# Binding a Methionine-Lined Groove: Substitutions in a Three-Helix Minibinder

Methionine is the signature residue of this site. Its long, flexible, weakly polar side chain recurs across the surface, alongside leucine, valine and phenylalanine, so the target offers a pliable, greasy face with polar groups at its rim. The target is an SCP2 domain-containing protein from a Chloroflexota bacterium; SCP2 domains are known for binding lipids.

Target sequence: MASVADIFKALPSRFNAEKAGSFNASVLFDLSGDDGGQWHVVIANGQCDVGEGSIDNPTATIRMAASDYADMVSGKLNPMAAFMTGKVKVEGDLNTVMKFQQIFGM

Starting design, an 88-residue minibinder: SEEEEEKEEILRAAEIAEELVRKAEEKLRRRGKENEEEAENIRRQLEENKKYLKIIKEGAKKGRVSVRLKEMLIVILLNLLFIVKFND

Predicted starting complex, target first:
């Protein structure tokens, strides 16, 4: 079972520089509880930088418990159920987050 | 227009999510019998994702460009992008 760190370390290999173009954004992932942590993903200058730790003034922040994240990844927690019960919170510029996600989607 | 641009972005993001669902479904079909309970849970999760993606796209096409609709799509995409077993 892949750790949270393993998942974030894999993000650069999924980065689509063509789709990124001149897009700039920073997203903070705040996973609370045991096995959680703070991770930042920065897209700038056609490149992707992933690191552990918080950043100042992220474009958007995604917050959830690390245990809820694990349950979503294993299929135990439906993403829509997680959203409807407040287990996942998205703060900041939503349009930017959607674009951010597309750049890693292929 | 600004509203039309947001509609197009939602539809584009939903189409990417649908493609990710198809890739996840293919990977699940190619698995052995290991962790069959987990595989079945993920299949149900993917079916629910498809249901909501259809609702999201229909809503966007009717001009329903709302914070809630965007949040729903973001959470679905988050689920799909971080399922490790579907990496190359």
């Amino acid at each position: 079972m892949a750790s949270v760190a393993d998942i974030f370390k894999a993000l650069p290999s999924r980065f689509n520089a063509e789709k990124a173009g001149s897009f700039n954004a920073s997203v903070l992932f705040d996973l609370s509880g045991d096995d959680g942590g703070q991770w930042h993903v920065v897209i700038a200058n056609g490149q992707c930088d992933v690191g552990e730790g918080s950043i100042d003034n992220p474009t958007a922040t995604i917050r959830m418990a690390a245990s809820d994240y694990a349950d979503m990844v294993s299929g135990k927690l439906n993403p829509m159920a997680a959203f409807m019960t407040g287990k996942v919170k998205v703060e900041g510029d939503l349009n930017t987050v959607m674009k951010f996600q597309q750049i890693f989607g292929m | 227009s600004e509203e039309e641009e947001e509609k197009e972005e939602i539809l584009r993001a939903a189409e990417i999510a649908e493609e990710l669902v198809r890739k996840a479904e293919e990977k699940l079909r190619r698995r052995g019998k290991e962790n069959e309970e987990e595989a079945e849970n993920i299949r149900r999760q993917l079916e629910e994702n498809k249901k909501y993606l259809k609702i999201i796209k229909e809503g966007a096409k009717k001009g329903r460009v709302s914070v809630r609709l965007k949040e729903m799509l973001i959470v679905i995409l988050l689920n799909l992008l971080f399922i490790v077993k579907f990496n190359d």

The structures and outcomes below are all computed, resting on a model's own estimate of the interface; nothing has been measured.

On the target, Met72, Met80, Met84 and Met98 sit among Leu94, Val97 and Phe83, with Asn78, Asp93, Asn95 and Gln102 adding polarity. The binder lays three helices here. Helix 3 runs through the middle, helix 1 lies toward Met98 and Gln102, and helix 2 lies toward Ser74 to Pro79. The starting design is the first current lead.

## N79S

Binder Asn79, on helix 3, hydrogen-bonds through its side chain to the backbone of target Met72 and packs against Met72 and Pro79. The substitution shortens it to serine. No real change in binding is predicted, and the current lead stays. Ser79 keeps only Pro79; perhaps a small polar residue is enough here.

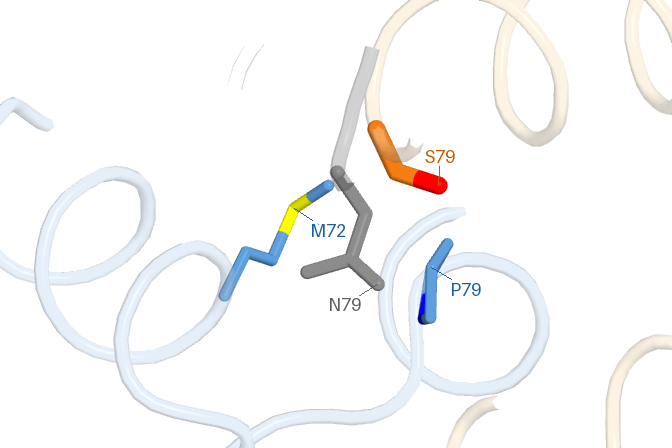
N79S, with the old side chain in gray, the new one in orange and target Met72 and Pro79 in blue. In every panel, a dashed line is a polar contact in that particular model; the discussion ignores those that don't recur across predictions.

## F82G

Binder Phe82, near the end of helix 3, packs on target Ile7 and Tyr69. Glycine removes the whole side chain. The mutant performs on a par with the lead in silico, so the lead is kept. Gly82 makes only marginal contact, and the modelled pose shifts. That shift may compensate for the lost aromatic ring, though the contacts do not prove it.

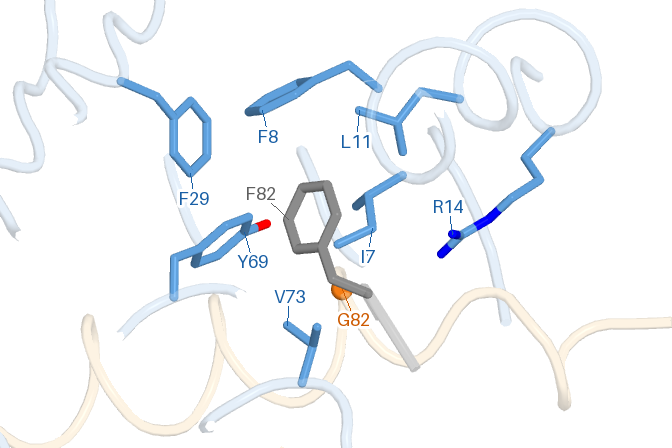
F82G, near target Ile7, Phe8, Leu11, Arg14, Phe29, Tyr69 and Val73.

## E9Y, L20V, F82Y

Three substitutions come together. On helix 1, Glu9 hydrogen-bonds to target Gln102 and Leu20 packs on Gly105; on helix 3, Phe82 meets Ile7 and Tyr69. The mutant is expected to reduce affinity, and the lead stands. Tyr9 now packs on Asn95 and Met98, Val20 on Met106, and Tyr82 on Ile7 and Val73. Binder Gln45 loses its bond to the backbone of Leu77, a possible cost, but no single substitution can be blamed.

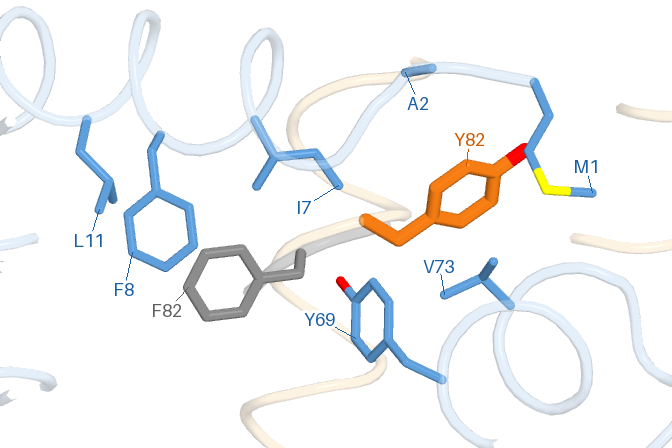
F82Y, near target Met1, Ala2, Ile7, Phe8, Leu11, Tyr69 and Val73.

## I42D, L78N, N79W

Binder Ile42, on helix 2, packs on target Ser74. On helix 3, Leu78 packs on Ile62, and Asn79 holds Met72 and Pro79. This mutant carries aspartate, asparagine and tryptophan at those positions. A large loss of binding is predicted, and the lead is retained. The model finds no reliable placement for the mutant, so new contacts cannot be read. Two greasy residues turning polar is a plausible cause, but the three effects cannot be separated.

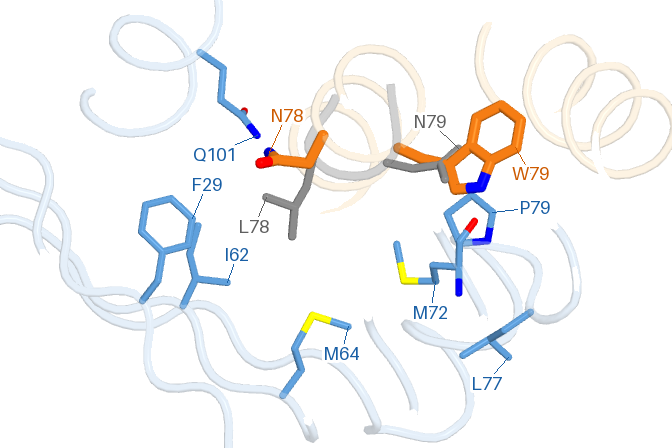
L78N and N79W laid onto the earlier design's pose, near target Phe29, Ile62, Met64, Met72, Leu77, Pro79 and Gln101.

## V67K

Binder Val67, early in helix 3, packs on target Leu94. Lysine replaces it. The mutant outperforms the lead in silico and becomes the current lead. Lys67 itself has no steady target contact. Helix 1 adjusts: Glu9 and Ala13 now pack on Leu94, although Glu9 also comes near the like-charged Asp93. A positive charge near this acidic edge may help, but the contacts leave the gain largely unexplained.

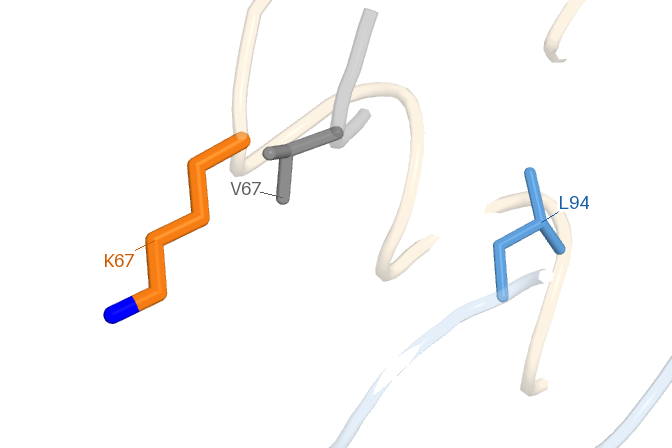
V67K, near target Leu94.

## N79S on the Lys67 lead

Serine is tried again at binder position 79, where Asn79 still bonds to the backbone of target Met72 and packs on Met72 and Pro79. This time the predicted effect is negative, and the lead is unchanged. Ser79 still packs on both residues but lacks the hydrogen bond, whose loss is the likeliest cost.

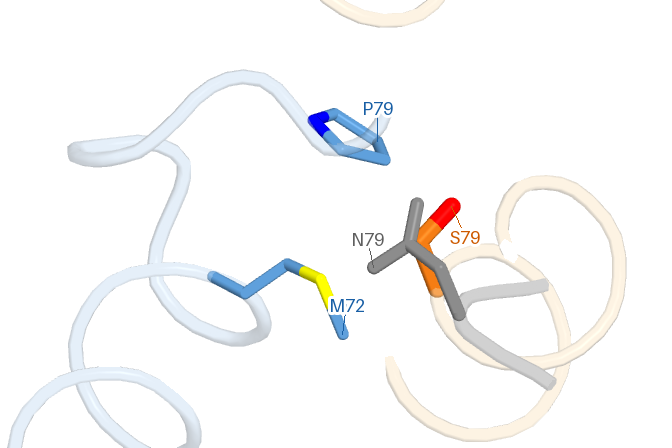
N79S on the Lys67 lead, near target Met72 and Pro79.

## Q45N

Binder Gln45, on helix 2, hydrogen-bonds through its side chain to the backbone of target Met72 and Leu77 and packs on Pro79. Asparagine is one carbon shorter. Predicted binding hardly moves, and the lead remains. Asn45 bonds instead to the backbone of Gly75 and to Asn78, packing on Asn78 and Pro79. One set of polar contacts seems to stand in for another.

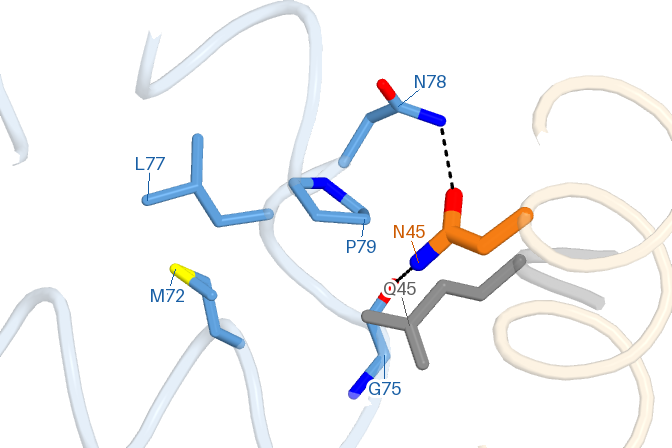
Q45N, near target Met72, Gly75, Leu77, Asn78 and Pro79.

## L73H

Binder Leu73, on helix 3, packs on target Leu94. Histidine takes its place. Binding is predicted to diminish sharply, and the lead is kept. His73 finds no steady contact, and nearby binder Val75 loses Val90. A polar ring is probably a poor substitute for leucine beside a greasy partner.

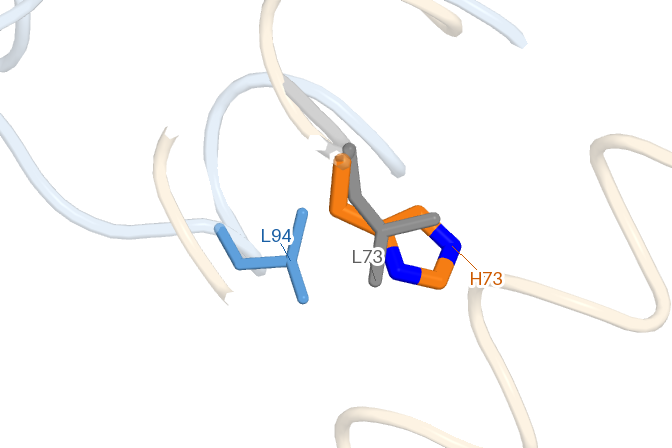
L73H, near target Leu94.

## N49D

Binder Asn49, on helix 2, hydrogen-bonds to target Asn78. Aspartate keeps the size but adds a negative charge. The prediction is essentially level, and the lead stands. Asp49 loses the bond and only grazes Pro79, which suggests that this polar contact contributes little.

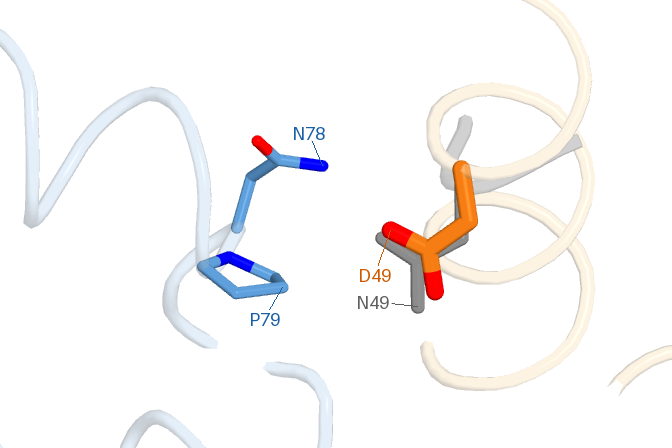
N49D, near target Asn78 and Pro79.

## N79K

Binder Asn79 appears once more, bonded to the backbone of target Met72 and packed on Met72 and Pro79. Lysine is longer and charged. A large predicted loss follows, and the lead does not change. Lys79 retains all of these contacts, so they cannot explain the result; nearby, binder Ile42 loses Ser74 and Phe82 loses Phe8. The added length and charge may be what this spot resists.

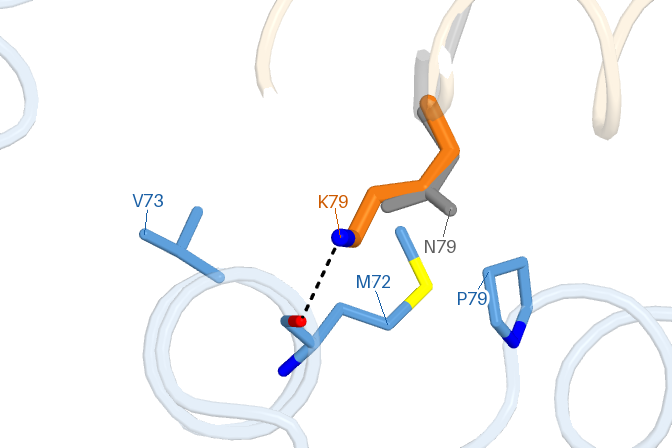
N79K, near target Met72, Val73 and Pro79.

## L81R

Binder Leu81, on helix 3, packs on target Gln101, while its backbone hydrogen-bonds to Arg14. Arginine brings a long, positive side chain. The mutant underperforms in silico, and the lead is retained. Arg81 gains hydrogen bonds to Gln101 and to the backbone of Gln101, Phe104 and Gly105. More polar contacts do not rescue it, perhaps because a positive charge is unwelcome near target Arg14.

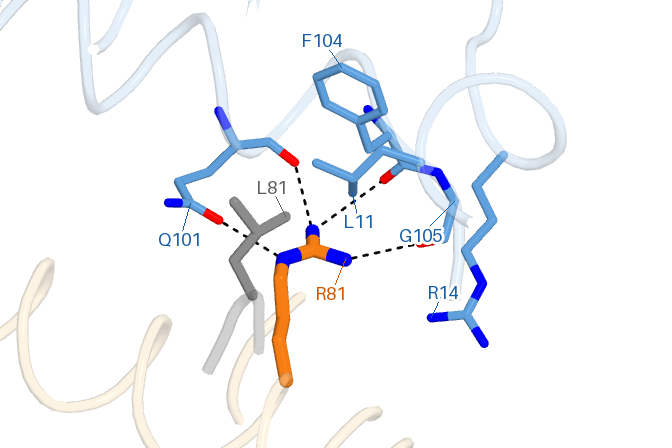
L81R, near target Leu11, Arg14, Gln101, Phe104 and Gly105.

## E8Q, L81I, F82G

Binder Glu8, on helix 1, has no steady contact. Leu81 packs on target Gln101, and Phe82 now reaches Ile7, Phe8, Leu11, Phe29 and Tyr69. With glutamine, isoleucine and glycine there, the mutant is expected to bind less well, and the lead holds. Ile81 keeps Gln101, but Gly82 barely meets Val73. Lost greasy contact is a likely contributor, though the combination hides each share.

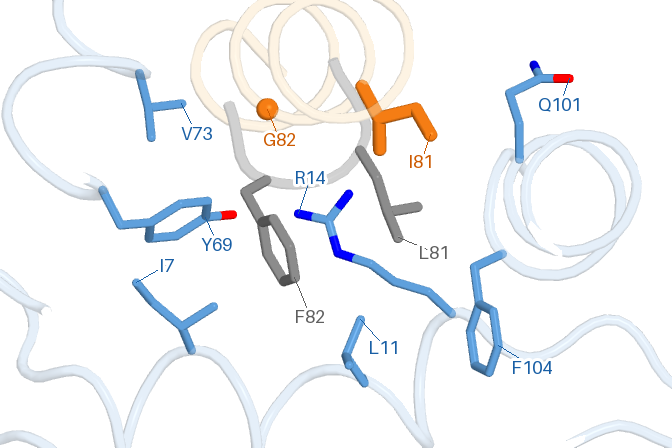
F82G and L81I, near target Ile7, Leu11, Arg14, Tyr69, Val73, Gln101 and Phe104.

## A13S, I16F, N49D

On helix 1, binder Ala13 packs on target Leu94 and Met98, and Ile16 on Met98 and Gln101; on helix 2, Asn49 bonds to Asn78. The mutant carries serine, phenylalanine and aspartate. Its predicted affinity is about equal to the lead's, which stays. The pose shifts: Ser13 keeps Met98, Phe16 spreads over Gln101, Gln102 and Gly105, and Asp49 loses its bond. Gains and losses may simply offset one another.

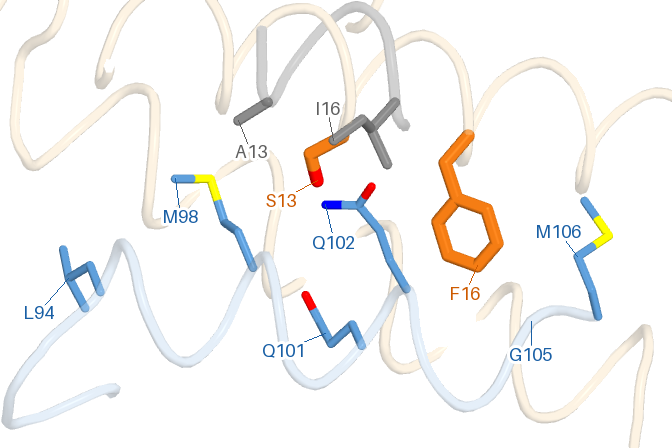
I16F and A13S, near target Leu94, Met98, Gln101, Gln102, Gly105 and Met106.

## R12S, K85I, F86H

Binder Arg12, on helix 1, packs on target Met98. Near the end of helix 3, Lys85 only grazes Ala2 and Val73, and Phe86 has no steady contact. Serine, isoleucine and histidine replace them. The mutant is predicted to boost binding and becomes the current lead, with Lys67 still in place. Ser12 barely meets Met98, but Ile85 packs on Ile7, Leu11 and Arg14, and His86 on Ala2 and Val73. Greasy contact from Ile85 is a plausible source of the gain, but the three are not tested apart.

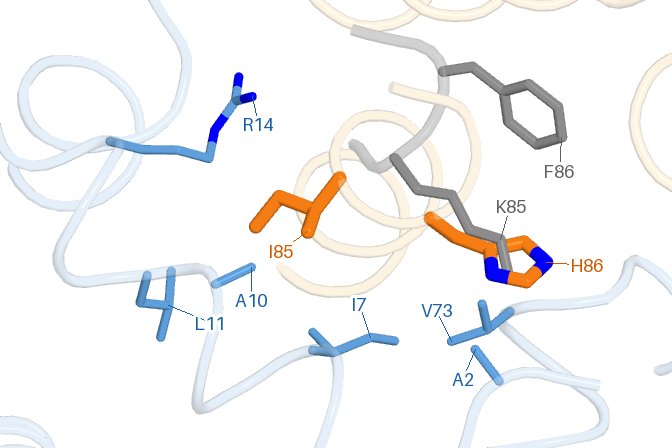
K85I and F86H, near target Ala2, Ile7, Ala10, Leu11, Arg14 and Val73.

## I16F

Binder Ile16, packed on target Met98 and Gln101, is replaced by phenylalanine, this time alone. The substitution is expected to reduce affinity, and the lead stands. Phe16 keeps both contacts and adds Gln102, yet binder Glu9 loses its bond to the backbone of Asn95. The larger ring may disturb helix 1.

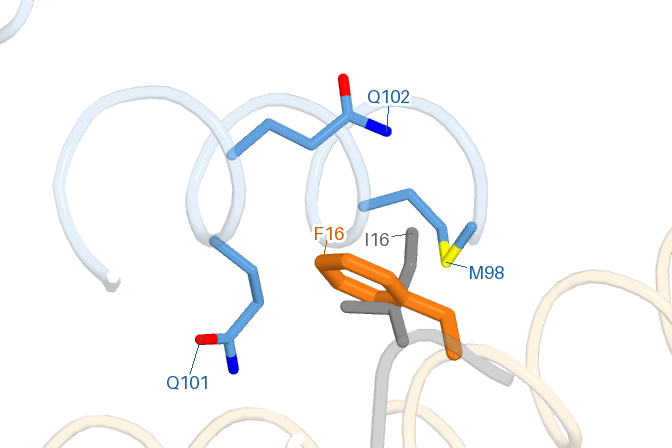
I16F, near target Met98, Gln101 and Gln102.

## A13L, N41L, I74F

Binder Ala13 packs on target Leu94 and Met98, Asn41 on Gly75, and Ile74, on helix 3, on Val90, Leu94 and Val97. Two leucines and a phenylalanine add bulk. The predicted loss is large, and the lead is unchanged. Leu13 keeps only Met98, while Phe74 actually gains Ile62. Crowding is a reasonable suspicion, but which substitution causes it is unknown.

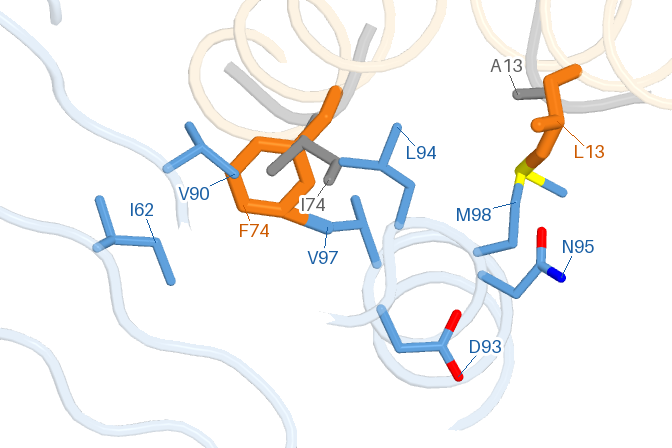
I74F and A13L, near target Ile62, Val90, Asp93, Leu94, Asn95, Val97 and Met98.

## Q45N on the Ile85 lead

Binder Gln45 bonds to the backbone of target Met72 and Leu77 and now packs on Gly75, Asn78 and Pro79. Asparagine is tried again. Once more the model sees no meaningful difference, and the lead remains. Asn45 bonds to the backbone of Gly75 and packs on Gly75 and Asn78, consistent with either amide serving here.

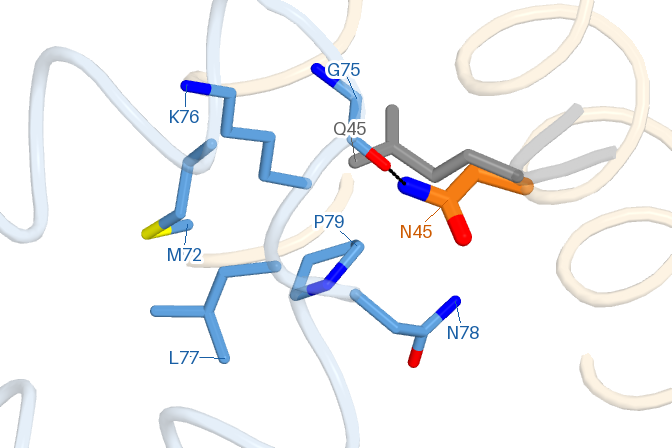
Q45N on the Ile85 lead, near target Met72, Gly75, Lys76, Leu77, Asn78 and Pro79.

## Y52F, I56V, V75T

On helix 2, binder Tyr52 packs on target Met80 and Ile56 barely reaches it; on helix 3, Val75 packs on Pro79, Phe83 and Val88. Phenylalanine, valine and threonine are similar in size to the residues they replace. Predicted affinity is nearly the same, and the lead is kept. Phe52 holds Met80, Val56 has no steady contact, and Thr75 loses only Phe83. Preserved shape may account for the tolerance.

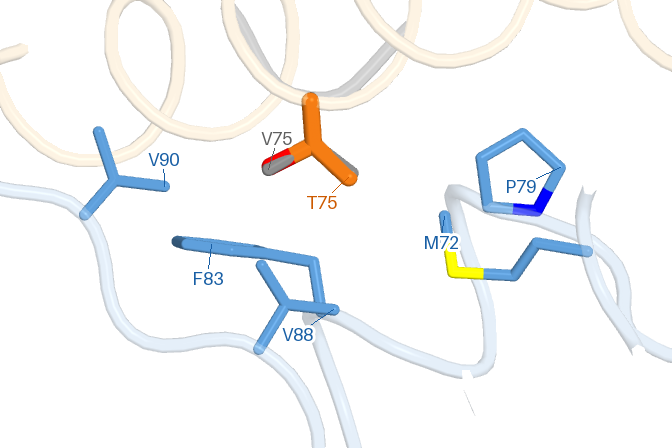
V75T, near target Met72, Pro79, Phe83, Val88 and Val90.

## Y52W, I74T, L77M

Binder Tyr52 packs on target Met80, Ile74 on Val90, Leu94 and Val97, and Leu77 on Val97 and Gln101. Tryptophan, threonine and methionine replace them. A predicted loss results, and the lead stays. Trp52 adds Met84, but Thr74 gives up Leu94 and Met77 gives up Val97. Reduced greasy packing fits the result, without isolating a culprit.

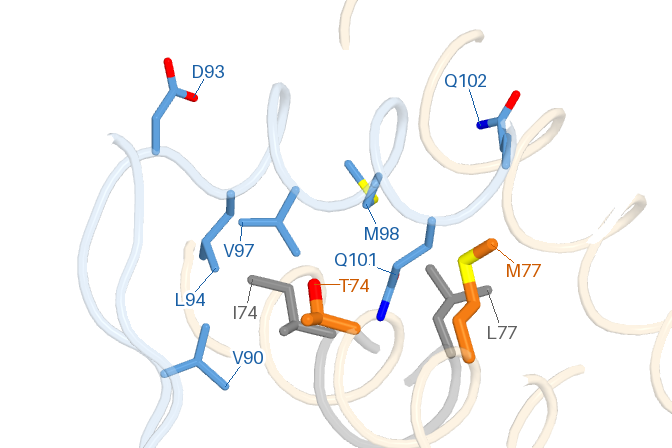
I74T and L77M, near target Val90, Asp93, Leu94, Val97, Met98, Gln101 and Gln102.

## The best design

The overall best is the lead carrying R12S, V67K, K85I and F86H, predicted to bind better than the starting design.

Final design: SEEEEEKEEILSAAEIAEELVRKAEEKLRRRGKENEEEAENIRRQLEENKKYLKIIKEGAKKGRVSKRLKEMLIVILLNLLFIVIHND

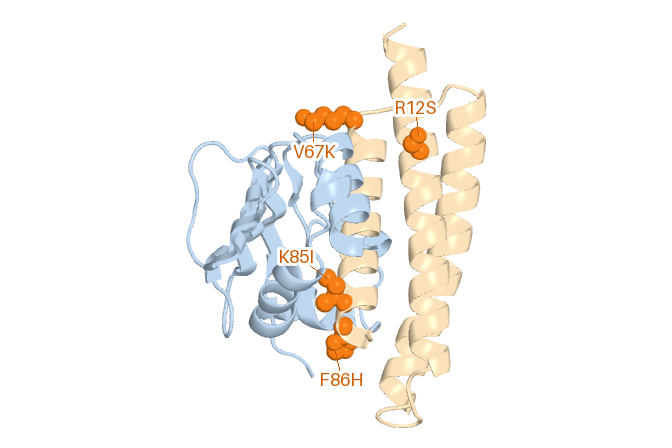
The whole final complex, with the target in pale blue, the binder in pale orange and the side chains that differ from the start as orange spheres.

## What this target wants from a binder

The predictions favor a greasy helix 3 at the center. Leucine at binder position 73 suits target Leu94, and histidine there is costly. Leucine is also the safest choice at 81: arginine is unfavorable alone, and isoleucine appears only in a losing combination. Isoleucine at 74 is worth keeping, since phenylalanine and threonine both occur in losing mutants, though never alone.

Position 79 calls for a compact polar side chain that can reach the backbone of Met72. Asparagine is preferred, serine ranges from neutral to harmful, and lysine is strongly disfavored.

At the end of helix 3, isoleucine at 85 and histidine at 86 accompany a gain, shared with serine at 12. Lysine at 67 helps on its own, without a clear contact to explain it. Phenylalanine at 82 looks well placed, yet glycine alone costs nothing in the starting design, so its value is uncertain.

The rim is more forgiving. Position 45 accepts glutamine or asparagine, and 49 accepts asparagine or aspartate. On helix 1, isoleucine at 16 is favored over phenylalanine in the latest lead, although phenylalanine is tolerated within an earlier combination.

What to avoid is polarity or charge facing the greasy center, and extra bulk where helices already fit closely. A longer contact list is no guarantee: Arg81, Phe16 and Phe74 all gain partners in mutants predicted to bind less well.